The target is a KTSC domain-containing protein from unclassified Betaproteobacteria.

Target sequence: MERKRVNSSKLRSVGYDEKTRTLEIEMSNGQVFQYSGVYPEVYRRFMAAPNPTTFFDDKIADEYAAKRV

Starting antibody Fv, numbered sequentially along each chain: VH: QVQLVESGGGVVRPGRSLRLSCAASGFTVSEVGMNWVRQAPGKGLEWVAYINWLGDPIYYRDSVKGRFTISRDDSKNTLYLQMNSLRTEDTAVYYCARTQRLTTRGGTSRYRIGVWGLGTTVTVSS VL: DIVMTQSPLSLSVTPGEPASISCRSSQSLLNIFDNIKLDWYLQKPGHSPQLLIYLASNRVSGVPDRFSGSGSGTEYTLKISRVEAEDVGVYYCMQSLQYPLTFGQGTKLEIK

The two are predicted to dock like this:
Amino acid sequence: MERKRVNSSKLRSVGYDEKTRTLEIEMSNGQVFQYSGVYPEVYRRFMAAPNPTTFFDDKIADEYAAKRV
Amino acid sequence: QVQLVESGGGVVRPGRSLRLSCAASGFTVSEVGMNWVRQAPGKGLEWVAYINWLGDPIYYRDSVKGRFTISRDDSKNTLYLQMNSLRTEDTAVYYCARTQRLTTRGGTSRYRIGVWGLGTTVTVSS
Amino acid sequence: DIVMTQSPLSLSVTPGEPASISCRSSQSLLNIFDNIKLDWYLQKPGHSPQLLIYLASNRVSGVPDRFSGSGSGTEYTLKISRVEAEDVGVYYCMQSLQYPLTFGQGTKLEIK
Repeated sequence: MERKRVNSSKLRSVGYDEKTRTLEIEMSNGQVFQYSGVYPEVYRRFMAAPNPTTFFDDKIADEYAAKRV
Repeated sequence: QVQLVESGGGVVRPGRSLRLSCAASGFTVSEVGMNWVRQAPGKGLEWVAYINWLGDPIYYRDSVKGRFTISRDDSKNTLYLQMNSLRTEDTAVYYCARTQRLTTRGGTSRYRIGVWGLGTTVTVSS
Repeated sequence: DIVMTQSPLSLSVTPGEPASISCRSSQSLLNIFDNIKLDWYLQKPGHSPQLLIYLASNRVSGVPDRFSGSGSGTEYTLKISRVEAEDVGVYYCMQSLQYPLTFGQGTKLEIK
């Protein structure tokens, strides 16, 4: 999955696959997680957020089923 | 001031329906996750349903799946629980509850169920 | 479903004495980010529940520091160092690691 860099000390890059509704997040430590069932609007707001770390912590981390890739 | 006020409870026979409302003030229901939690007389707390800040995902406890529907009307700032095919085991005080942004000692923020309404009583008896 | 088991289910305490409430989960509550998904609530008589401790050990603002939470894995403890009359009520642990969210049975705290 192609990912875009984000401005965050905690998160390195973020990718999204609209067909599978899968959000993929590379952490600054190199770990990669996939979040399932994520609507495209969540991704759009995430990529537009002034603080990606805060958005991730507030709206993503505990809201969706996650797996390590 | 953040407030949650439930209404719509009552006494009904098994098999009937009720719709609970939760009027929110001091915040917008579409900004946080919302829950219904119930408590049978003299018993403990039991989580019932959840609706995400965007309106999806939605989760239910197994015993109410297919019978109960959580929803909200953002224009009225109100959370709902439609309860169909009611059973005696559904007798409880029903609370609406919202998540609250809380920061750990390590600086991470997480949402926890932290604001509760006053409750509305549902009695299902024959 | 994750089963949450509290002990004791009832506790009678002399004012000023300590109290300890245990909560055991049927599986670890540690998520993939190393957060412990365990919260503690108090329901005072005639009132709605209120959050006391979140993520095992963090006190909500305004909760007295005589309340402390600890634990890891499958075992968790809420301690009250010096019980006061205002502490009476029913204490619940709740897991939020996975749906359905589940509570312990509750521990009723009374004053002798």

All structures and binding changes here are computational predictions, not measurements.

The variant with H:N52D in the heavy chain and L:K37Y in the light chain shows poorer predicted binding than the start. Originally, H:N52 hydrogen-bonds to E63 and L:K37 forms a salt bridge with D62 (unprefixed residues are the target's). The variant cannot be placed reliably on the target. An acid beside E63 and the loss of a charge pair are both plausible costs.

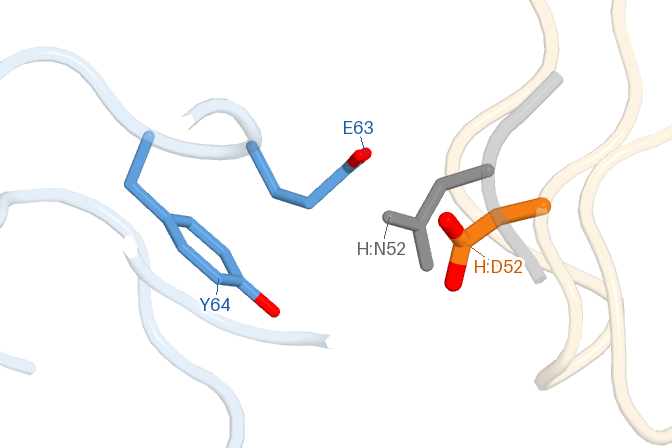
H:N52D near target E63 and Y64, with the old side chain gray, the new one orange and target residues blue. Each close-up shows one of several predicted models, with close polar atoms joined by dashes; some don't hold up in repeat predictions, and the text doesn't count them.

Pairing H:N52D with H:W53Q is predicted to hurt binding. In CDR-H2, H:W53 lies against V42, R45, K59 and E63, a broad surface that glutamine would probably cover less well. The modelled pose is again uncertain, and the start remains the current lead.

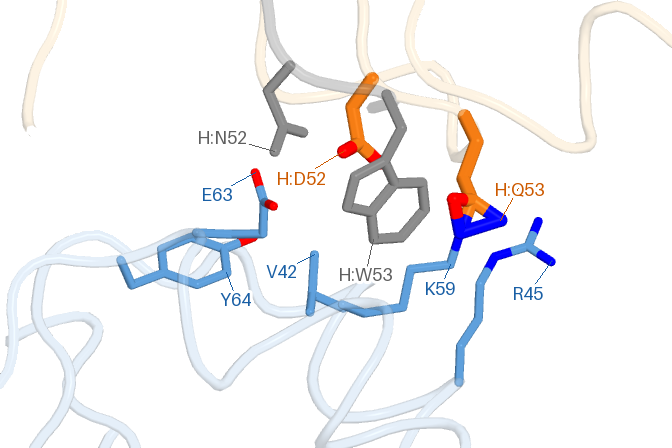
H:W53Q and H:N52D near target V42, R45, K59, E63 and Y64.

Checked in silico, H:L54F looks like a large upgrade. Leucine at this CDR-H2 position touches Y39 and E41, while phenylalanine also reaches V42 and R45. The broad ring seems to fit this loop and helix surface better, even though H:W53 loses its packing with R45 and H:R101 its packing with D58. This variant becomes the current lead.

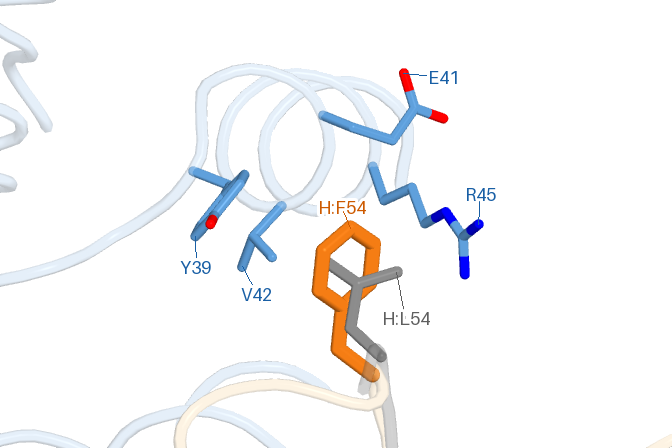
H:L54F beside target Y39, E41, V42 and R45.

With H:R101A and H:Y111F in CDR-H3, predicted binding is probably indistinguishable from that of the current lead. D58 loses its salt bridge to the arginine and its contact with the tyrosine. Other contacts shift, and a new salt bridge from H:E31 to K59 may help compensate. Neither replacement is kept.

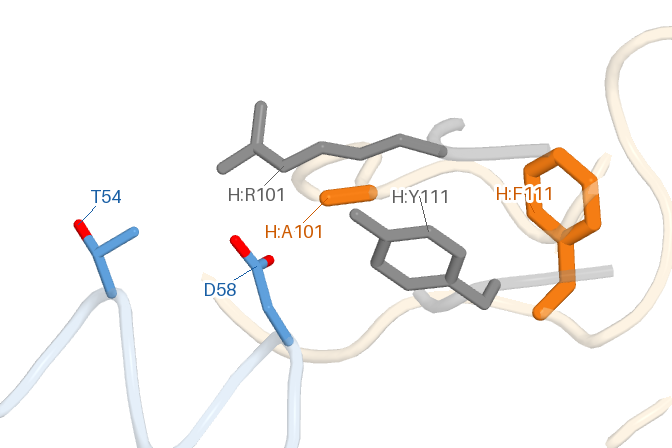
H:R101A and H:Y111F near target T54 and D58.

H:Y50F in CDR-H2 likely makes a poorer binder than the current lead, according to the model. Tyrosine hydrogen-bonds to E63, whereas phenylalanine only grazes it. Since the replacement removes just the hydroxyl, that bond appears useful, and tyrosine stays.

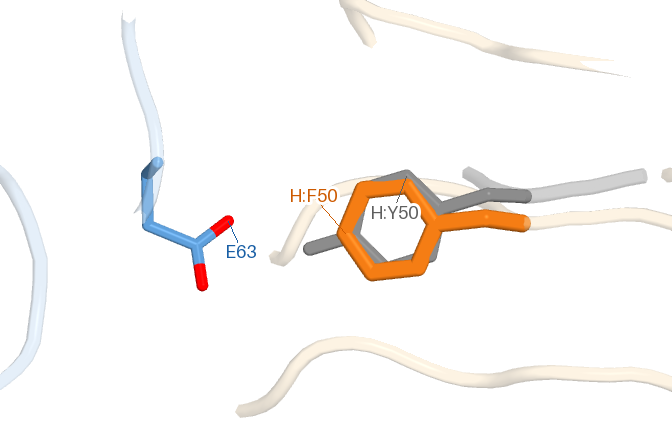
H:Y50F beside target E63.

If the current lead receives H:S109H, it is expected to bind about as strongly. This CDR-H3 serine only brushes D57, and histidine is similarly marginal against D57 and D58. The larger side chain apparently finds no firm partner and is not adopted.

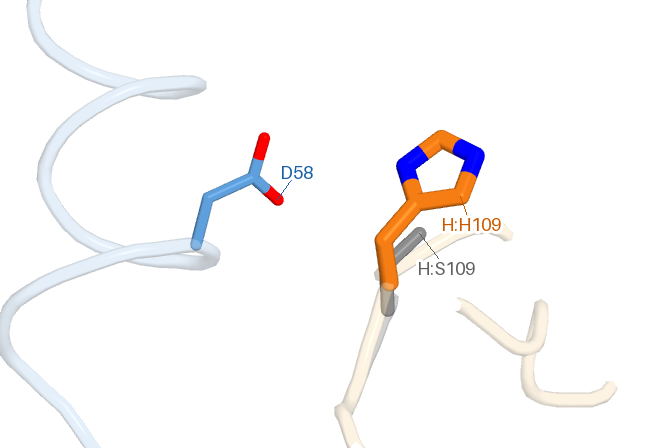
H:S109H near target D58.

The H:F54V variant shows far poorer predicted binding. Of the patch formed by Y39, E41, V42 and R45, valine holds only V42. Neighbouring H:W53 regains R45 but loses its contact with E63 and its hydrogen bond to the K59 backbone. A short, branched side chain seems unable to span this surface, so phenylalanine stays.

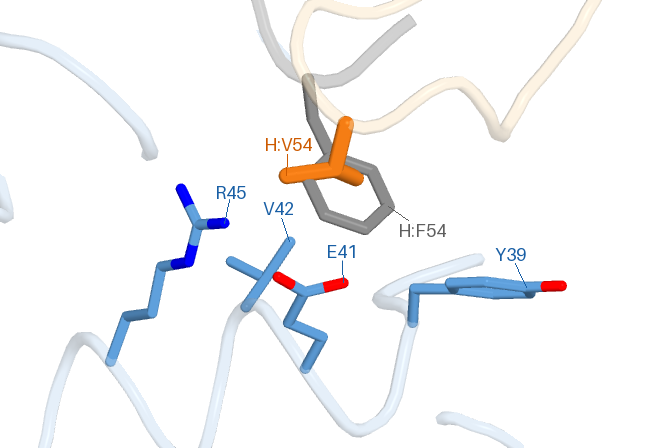
H:F54V beside target Y39, E41, V42 and R45.

Evaluated together, H:P57K and H:Y111L help predicted binding. Lysine rests against Y64 as proline did, and leucine gives up the tyrosine's contact with D58. Elsewhere, H:D56 gains a hydrogen bond to Y64, H:E31 a salt bridge to K59 and H:W53 contact with R45, while losses include the bond from H:N52 to E63. The benefit may be indirect and cannot be assigned to either replacement. Both enter the current lead.

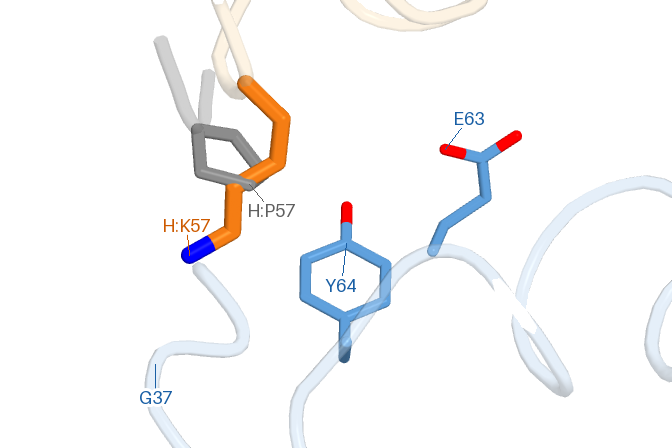
H:P57K near target G37, E63 and Y64.

In silico, H:F54L looks like a large downgrade. Leucine loses Y39 and merely skims E41, V42 and R45, and H:D56 stops packing against Y64. Being hydrophobic is apparently not enough here without the ring's reach and flat face. The current lead keeps phenylalanine.

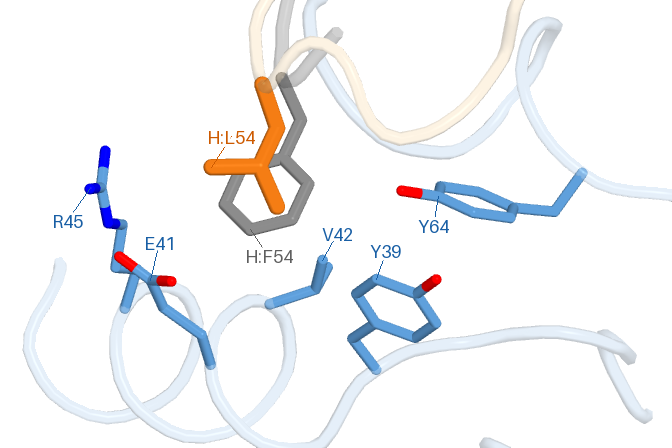
H:F54L among target Y39, E41, V42, R45 and Y64.

For H:N52S with L:I32V, modelled affinity is probably no different from the current lead's. H:N52 is by now only in slight contact with E63 and Y64, so serine has little to lose. In CDR-L1, valine keeps A66 and the backbone hydrogen bond to R68 but sheds packing with F33, K67 and R68. A new salt bridge from L:D34 to R68 may offset this. The pair is not carried forward.

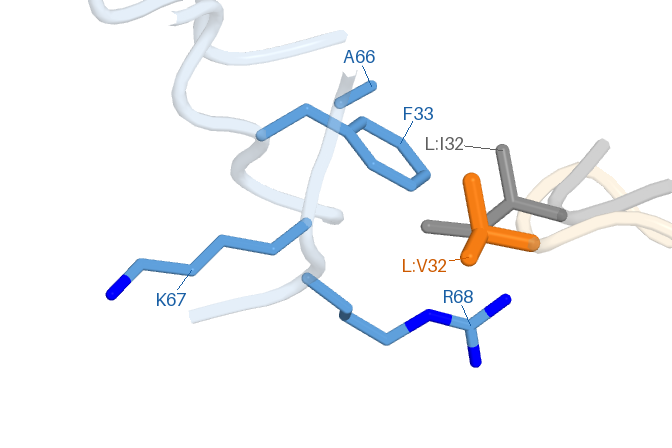
L:I32V beside target F33, A66, K67 and R68.

H:E31D with H:D56L likely gives a far poorer binder, the model suggests. The shorter acid in CDR-H1 retains the salt bridge to K59. Leucine, however, loses the packing of H:D56 against Y39 and Y64, along with its hydrogen bond to Y64. The contacts point toward H:D56L, although this pair cannot isolate it. Neither is retained.

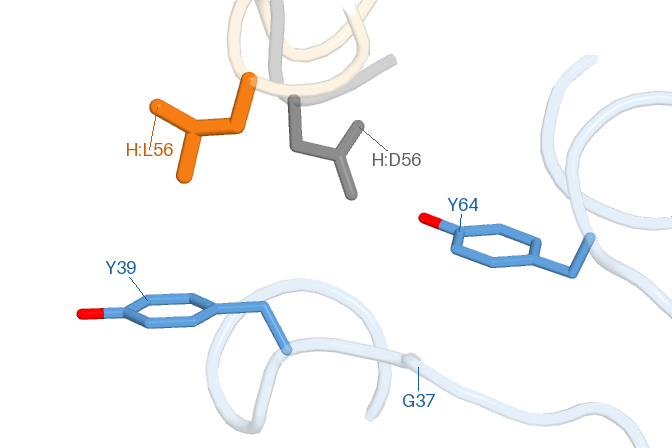
H:D56L near target G37, Y39 and Y64.

Given H:D56N alone, the binder is expected to hold the target far less strongly. Asparagine still touches Y39 but neither packs against Y64 nor bonds to it. The two side chains are nearly the same size, so the charged carboxylate, a good acceptor for a tyrosine hydroxyl, probably matters. Aspartate stays.

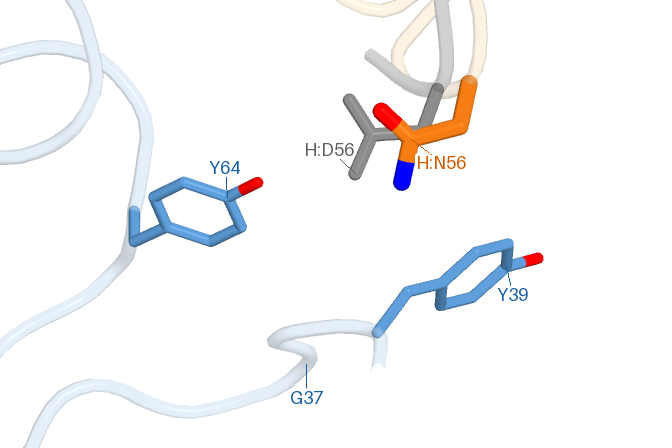
H:D56N near target G37, Y39 and Y64.

The variant with H:R110A and H:R112T shows essentially unchanged predicted binding. It removes the salt bridges from H:R110 to D62 and from H:R112 to E63, leaving little contact at either position. Other CDR-H3 residues pick up contacts with D57 and E63, which suggests that this loop can meet the acidic helix in several ways. The current lead stands.

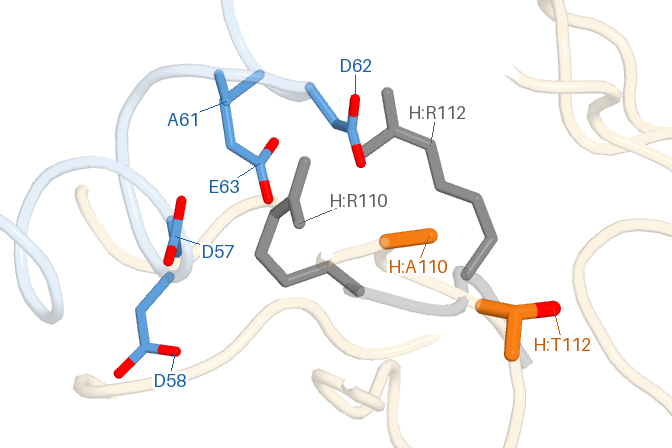
H:R110A and H:R112T near target D57, D58, A61, D62 and E63.

Combining H:R110S with L:F33Y helps computed binding. Serine gives up the arginine's packing with D58 and salt bridge to D62. In CDR-L1, the old phenylalanine lies against target F33 and Y35. Tyrosine lies against target F33 and A61 and hydrogen-bonds to Y35 and the A61 backbone. These bonds are a plausible source of the gain, though L:F33Y is not tested alone. Both replacements join the current lead.

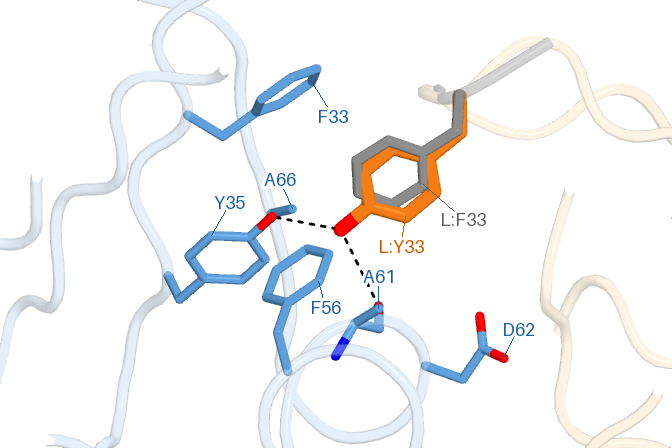
L:F33Y among target F33, Y35, F56, A61, D62 and A66.

Checked computationally, H:S109G with H:S110R looks like a wash. Glycine loses the serine's contact with D57. The restored arginine, unlike the marginal serine it replaces, bonds to the D58 backbone and pairs with E63, but H:E31, H:W53 and H:L111 lose contacts. Gains and losses seem to cancel, and the pair is set aside.

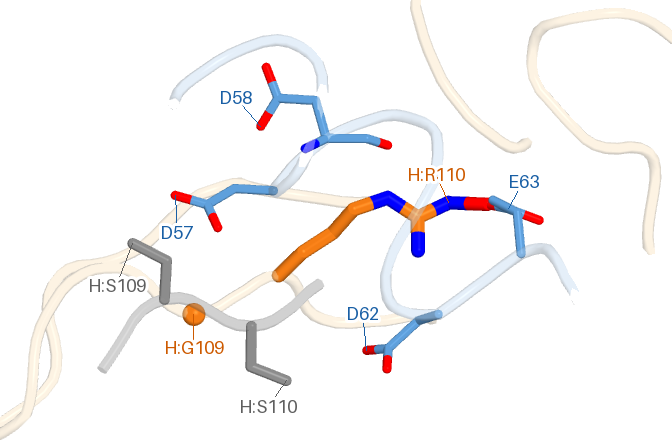
H:S110R and H:S109G near target D57, D58, D62 and E63.

With H:W53V and H:R101V, predicted binding is probably far looser than in the current lead. Tryptophan spans V42, R45, F55, K59 and E63 and hydrogen-bonds to the K59 backbone, while valine reaches only K59. H:V101 touches D58 but loses the salt bridge to it and the contact with D57. Because an earlier variant tolerates removal of H:R101, the missing tryptophan is the likelier cause. Neither replacement is kept.

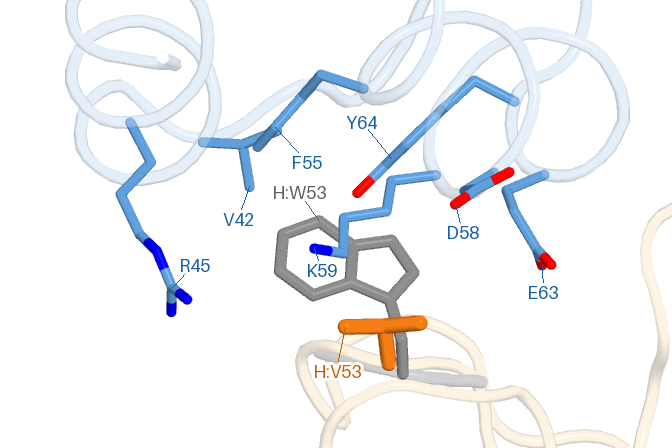
H:W53V among target V42, R45, F55, D58, K59, E63 and Y64.

The best design overall carries H:L54F, H:P57K, H:R110S, H:Y111L and L:F33Y. It is predicted to bind far better than the start, with a confidently modelled interface.

Final sequence: VH: QVQLVESGGGVVRPGRSLRLSCAASGFTVSEVGMNWVRQAPGKGLEWVAYINWFGDKIYYRDSVKGRFTISRDDSKNTLYLQMNSLRTEDTAVYYCARTQRLTTRGGTSSLRIGVWGLGTTVTVSS VL: DIVMTQSPLSLSVTPGEPASISCRSSQSLLNIYDNIKLDWYLQKPGHSPQLLIYLASNRVSGVPDRFSGSGSGTEYTLKISRVEAEDVGVYYCMQSLQYPLTFGQGTKLEIK

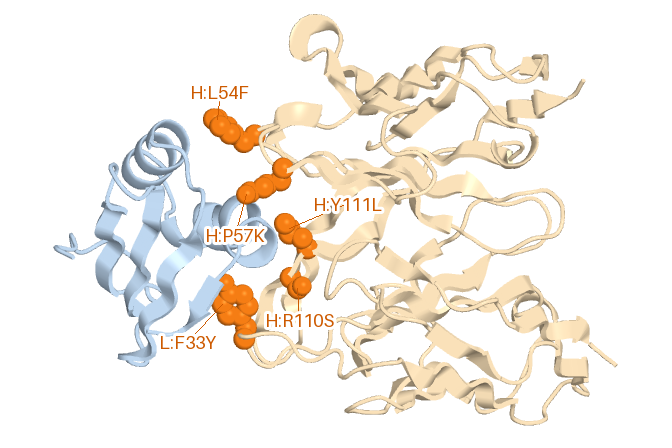
The final complex, with the target pale blue, the binder pale orange and side chains that differ from the start as orange spheres.

The predictions favor a binder anchored by CDR-H2. The clearest preferences are an aromatic ring at H:F54 across Y39, E41, V42 and R45, a carboxylate at H:D56 for Y64, and a hydroxyl at H:Y50 for E63. Paired replacements also support the large ring of H:W53 and a tyrosine at L:Y33 that bonds to Y35 and A61, while H:K57 and H:L111 are favored together. L:I32 on the target's strands and the salt bridges from H:E31 to K59 and L:K37 to D62 round out the modelled interface.

The CDR-H3 arginines appear more negotiable, despite facing an acidic helix. The predictions argue against smaller aliphatic side chains at H:F54, neutral ones at H:D56 and removal of the H:Y50 hydroxyl. Less directly, they also disfavor shrinking H:W53 or putting an acid at H:N52, next to E63.